Substitutions in a nanobody designed against a BrnT family toxin

The target, a BrnT family toxin from Pseudomonadota: MEFEWDPAKDEANRRKHGLSFFQAIRAFYGRPLTLPGREHNGELRSLTIGRIETLLVVSVVHTDRAGRTRLISARPASRRERELFHGFEAREN

The starting nanobody: QVQLVESVGGLVQPGDSLRLSCAASGPGFDNYVMAWFRQVPGKEREFVSHIFQFGITKYADSVEGRFTISRDSAKRTVYLQMNTLAPEDTAAYYCAALLLDLNDNDYQLEIASWGQGTLVTVSS

The predicted pose of the binder on its target:
């Protein structure tokens, strides 16, 4: 999986959420939960909820750009998102 | 866009069961959270239940324990098994396909498509 992002959005995301897009990449390599979201201006966005550390679950908004995963935002998962993710983790593949 | 068609509802007695189905056509059934809503005439549509693609469900308090939502990806169909029906369950029932709104600090589920609705009447 190949990733990309706007450096200015990465900087803003770090200031707002304390999480860089580079750190957020790890959410995609475990057992992530990915859900499609609404299209915005002809671009389909998705939400990926994944664990990046033992006690840290993050939520990443992303889109596909010519086969690359473009990160749009990344933050610690909300309580609802963690509950949803834990329900997903409890289910077998 | 996905098109949704509910099964025929019915007239039943208190305590009866009824199963609704909703067939989806068009692209991307597996991309949607599928849901049921209901509407009593003169009131707003209210949430009944939804089911995520991976099978996690949620129910309104008023139906939890009596209603069961399920989905079948091979048949592109969502179901609502309604047990122990009471007159208060009389409503038009609507199938809905939902997508996540990804513009805030938490996800929100937004309606992408509605079915036509089907009437369920529980006699009093």

The site combined a hydrophobic patch on the target (L33, L35, L47, V61, L84 and F88) with a rim of arginines (R38, R45, R75, R80 and R91). The nanobody covered the patch with F52 and F54 from CDR2 and L100, L102 and Y107 from CDR3, numbered sequentially along the chain. All structures and binding effects here are computational predictions, with no experiments behind them. Each round made substitutions in the nanobody and compared the result with the running best, initially the starting design.

Round 1, L100S/D104H, gave a poorer predicted binder. L100 had rested on the target's L35 and L47 and made a backbone hydrogen bond with its R38. The small, polar serine lost that packing, a likely cost, and bonded to the target's P36 backbone instead. Position 104 only grazed the target with either side chain.

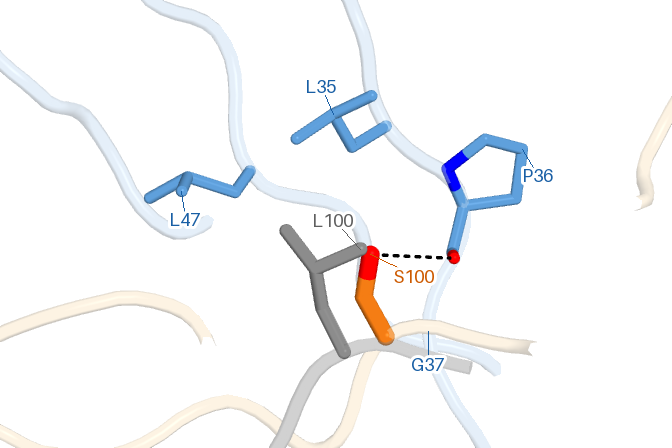
L100S beside target L35, P36, G37 and L47, with the old side chain gray, the new one orange and target residues blue. In every panel, a dashed line is a polar contact in that particular model; the text goes by what most predictions agree on, which may be fewer bonds.

With F52I/Y107F in round 2, the design ranked far lower. F52 had covered the target's L35 and L84, and Y107 its L47, R80, E81 and L84. The variant could not be placed reliably, so the separate costs of losing a ring and a hydroxyl remained unknown.

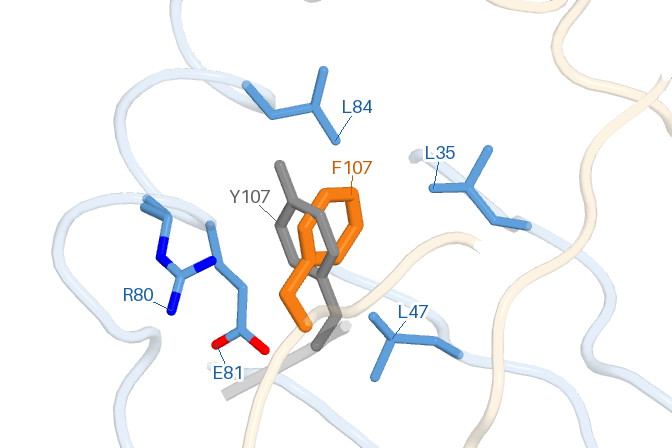
Y107F with target L35, L47, R80, E81 and L84.

Round 3 tried F54D/L100V, and the modelled interface deteriorated sharply. Aspartate formed a salt bridge with the target's R91 but gave up the phenylalanine's contacts with L35, L84 and F88, keeping L33. Valine preserved the contacts at 100, so a charge beside the hydrophobic patch was the likelier problem.

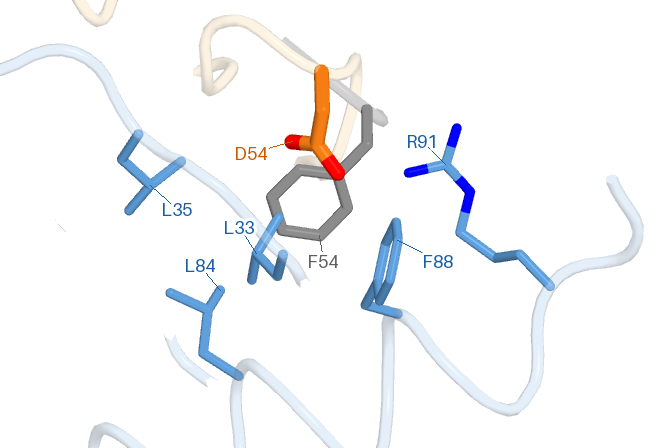
F54D among target L33, L35, L84, F88 and R91.

The predicted effect of L99I/L100N in round 4 was negative. Isoleucine lay against the target's P36, G37 and R38 just as leucine had. Asparagine, like serine, lost the packing on the target's L35 and L47, again suggesting that position 100 needed a nonpolar side chain.

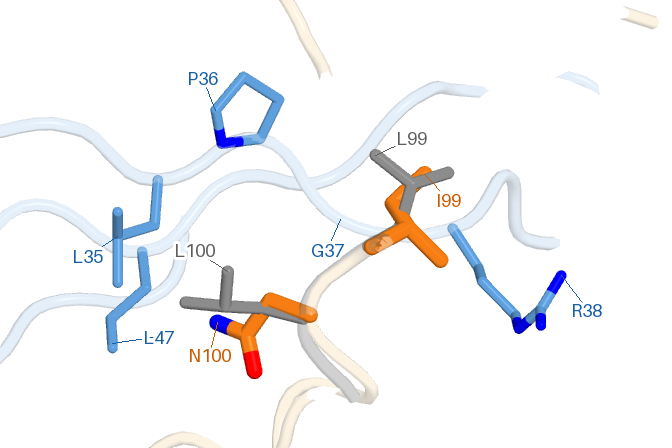
L100N and L99I against target L35, P36, G37, R38 and L47.

Round 5, N103L/Y107G, ranked about level with the running best. Leucine replaced a hydrogen bond to the target's H40 with packing. Glycine kept none of the tyrosine's contacts, and neighbouring D106 let go of the target's S78 and R80. New hydrogen bonds from L102 and N105 to the target's R45 and S73 may have compensated.

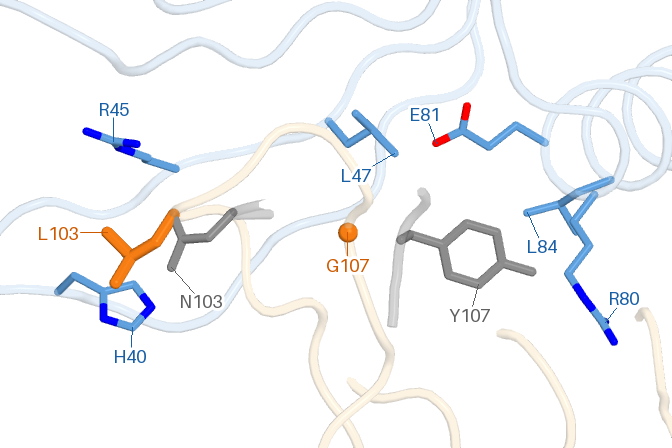
Y107G and N103L with target H40, R45, L47, R80, E81 and L84.

L99H/E110Q, in round 6, had little predicted effect. Histidine stayed against the target's R38 but left P36 and G37, while glutamine only brushed the R38 side chain on which glutamate had rested. These CDR3 contacts seemed to tolerate some loosening.

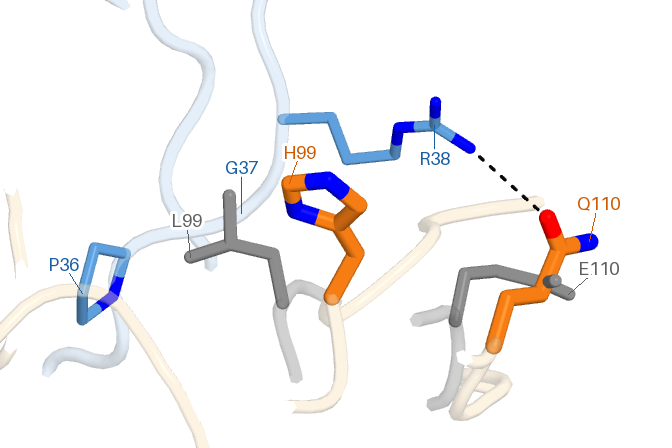
L99H and E110Q near target P36, G37 and R38.

In round 7, F54M/N103Q ranked lower. Methionine still reached the target's L33, L35 and L84, but the contact with F88 and the backbone bond to R91 went from this position. The longer amide at 103 lost its bond to the target's H40. Either substitution could have contributed.

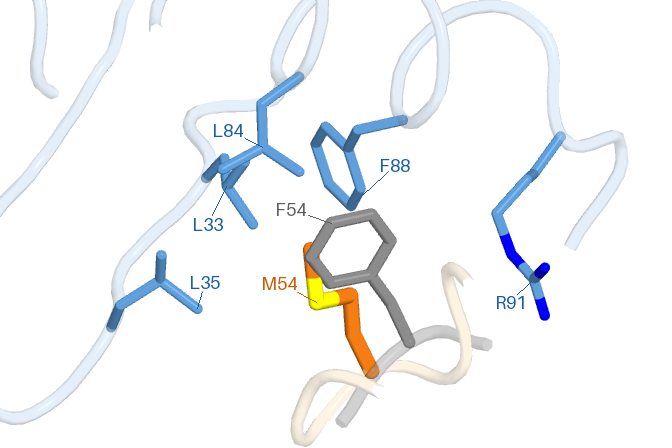
F54M with target L33, L35, L84, F88 and R91.

Round 8 introduced L100V/D106R and produced a much poorer predicted binder. The shorter valine reached the target's L35 but not L47. D106 had hydrogen-bonded to the target's S78 and paired with R80, though it also lay near the like-charged E81. Arginine found no stable partner, plausibly because the target's nearby arginines repelled it.

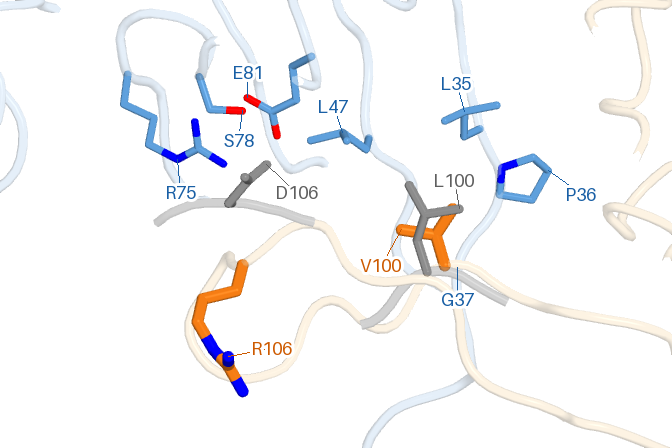
L100V and D106R with target L35, P36, G37, L47, R75, S78 and E81.

The modelled interface was about as good after Q53W/L100V in round 9. Tryptophan lay across the target's L35 and P36, which the CDR2 glutamine had hardly reached. Valine held only the target's L35, without the backbone bond to R38, so gain and loss may have cancelled.

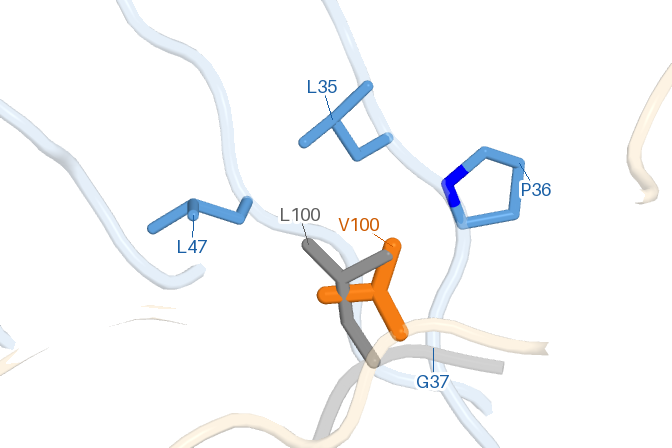
L100V beside target L35, P36, G37 and L47.

Round 10, L100I/Q108E, left the ranking essentially unchanged. Isoleucine kept both target leucines, L35 and L47, though not the backbone bond to R38. Q108 had only skimmed the target's R80, and glutamate formed no lasting contact despite its complementary charge.

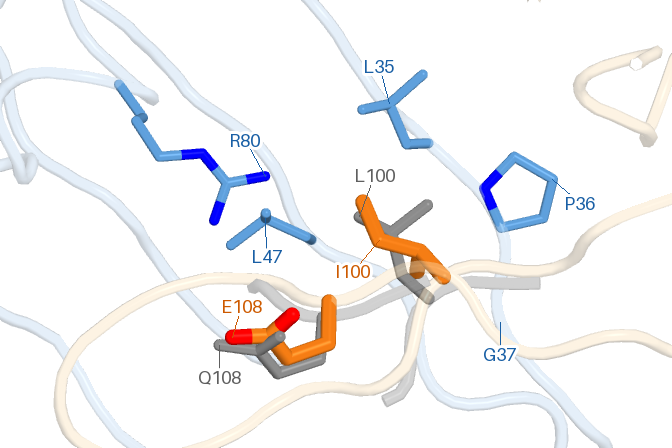
L100I and Q108E with target L35, P36, G37, L47 and R80.

For L99I/D106N in round 11, the predicted effect was roughly neutral. I99 held the target's G37 and R38 but not P36. Asparagine lost the aspartate's bonds to the target's S78 and R80, and Y107 slipped off R80 and L84. Removing the charge at 106 thus looked more tolerable than reversing it, perhaps partly by easing repulsion from the target's E81.

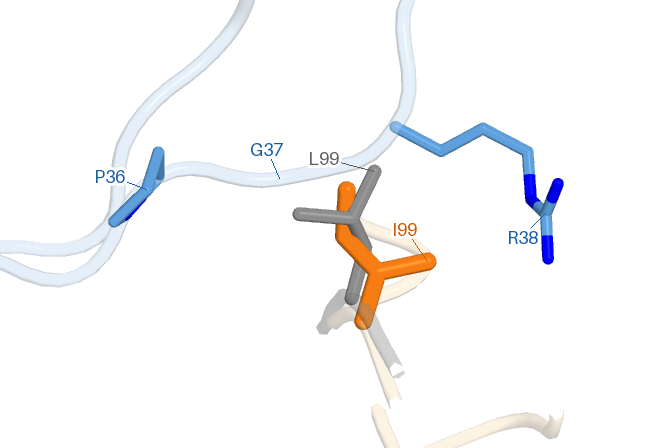
L99I against target P36, G37 and R38.

G55F/L100V made a poorer predicted binder in round 12. The new CDR2 ring leaned on the target's R91, which glycine had scarcely approached. However, V100 missed the target's L47, L102 lost its R45 and S46 contacts, and N105 its bond to R75. The looser CDR3 may have outweighed the added ring.

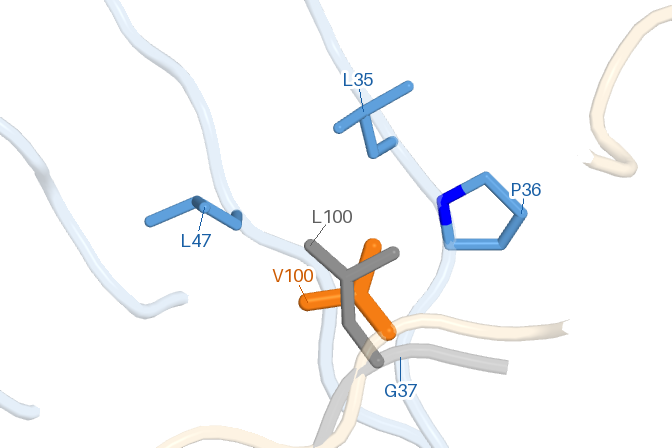
L100V near target L35, P36, G37 and L47.

Round 13 brought Q53F/I111Y, and the modelled interface deteriorated. Like the residues they replaced, both rings made only glancing contact, F53 with the target's T34 and L35 and Y111 with its R80. The nanobody shifted, giving D104 a salt bridge to the target's R45 but separating D106 from S78 and R80.

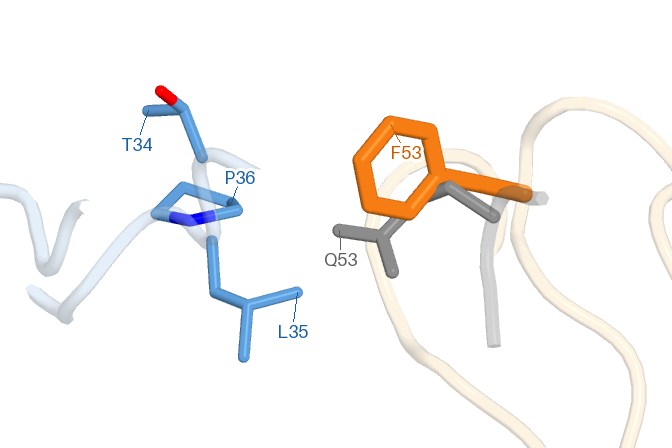
Q53F beside target T34, L35 and P36.

L100I/N103G ranked higher in round 14 and became the running best. Isoleucine again packed on the target's L35 and L47. Position 103 exchanged its bond to the target's H40 for a backbone bond to R75, while N105 lost its own and Y107 gained one to the target's E81. Since L100I had been neutral alongside Q108E, glycine's backbone freedom may have helped, although it was never tested alone.

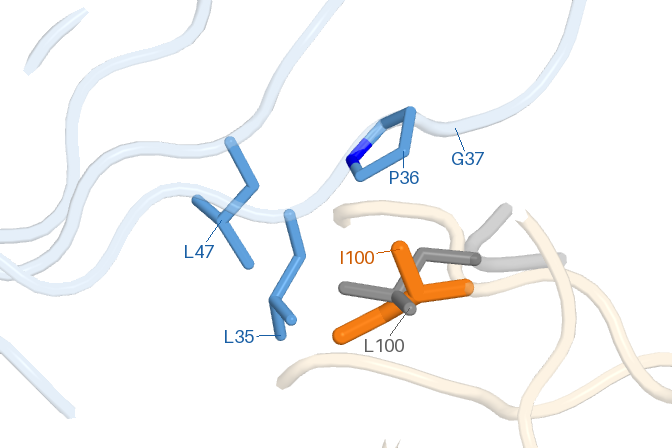
L100I with target L35, P36, G37 and L47.

On that new background, round 15 tried D101N/Y107F, and the predicted effect was negative. Neither residue at 101 had a steady partner. Phenylalanine kept the tyrosine's packing and backbone bonds and reached the target's L47, but lost a further hydrogen bond to R80, presumably the hydroxyl's. I100 also came off the target's L47 and G103 off its R75, leaving the cause ambiguous.

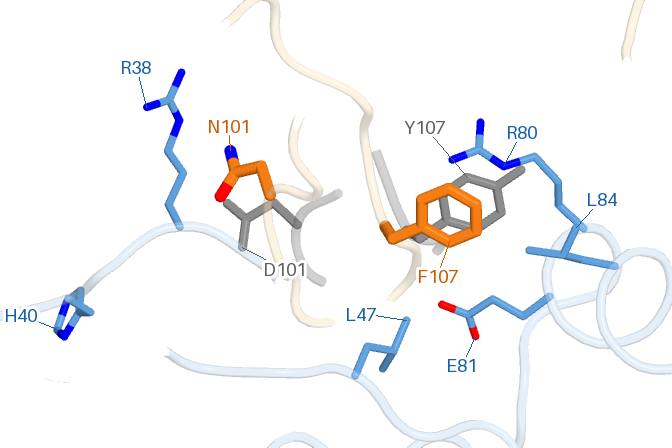
Y107F and D101N with target R38, H40, L47, R80, E81 and L84.

Round 16, F54P/A112D, yielded a better predicted binder and was carried forward. Proline gave up the ring's packing on the target's L33, L35, L84 and F88 but kept the backbone bond to R91. Position 112 in CDR3 made no persistent contact before or after. Q53 gained a bond to the target's T34 backbone, and I100 regained one to R38 while losing L47. Proline may have stiffened CDR2 usefully, or aspartate suited the arginine-rich surroundings, but the contacts did not settle this.

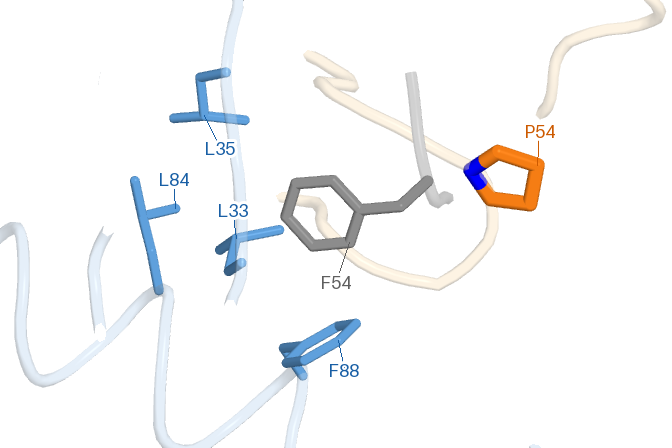
F54P with target L33, L35, L84 and F88.

The best design overall carried F54P/L100I/N103G/A112D and ranked higher than the start, with moderate confidence in its modelled interface: QVQLVESVGGLVQPGDSLRLSCAASGPGFDNYVMAWFRQVPGKEREFVSHIFQPGITKYADSVEGRFTISRDSAKRTVYLQMNTLAPEDTAAYYCAALLIDLGDNDYQLEIDSWGQGTLVTVSS

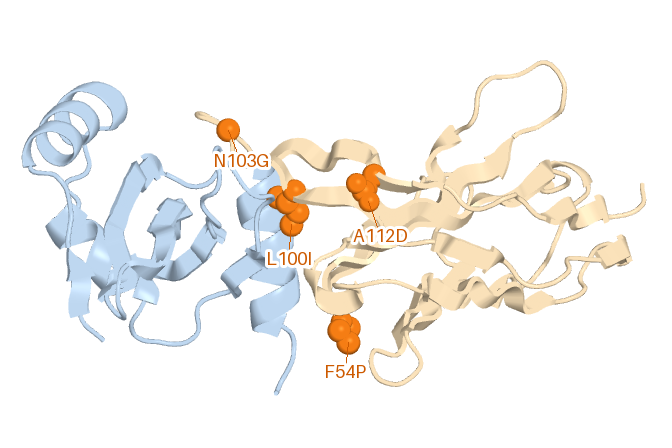
The final complex, with the target pale blue, the nanobody pale orange and side chains that differ from the start as orange spheres.

Taken together, the predictions favored nonpolar cover for the target's hydrophobic patch. In the best design, F52 lay on the target's L35 and L84, I56 on L33, L84 and F88, I100 on L35, L102 on L47 and V61, and Y107 on R80, E81 and L84. Leucine or isoleucine suited position 100, whereas variants with serine or asparagine ranked lower and those with valine never ranked higher. Position 54 did not need a ring as large as phenylalanine's: the proline variant ranked higher, although the aspartate and methionine variants ranked lower.

Around the rim, the predictions favored acidic side chains and backbone hydrogen bonds. D101 and E110 ended up paired with the target's R38, D104 with its K16 and D106 with its R80, while glycine fitted at 103. Individual salt bridges could be dispensable, but the results argued against arginine at 106 and against adding aromatic bulk at 55 or 111. Both variants with phenylalanine at 107 also ranked lower, though a glycine variant held level. Because every substitution came with a partner, these preferences remain inferences from pairs.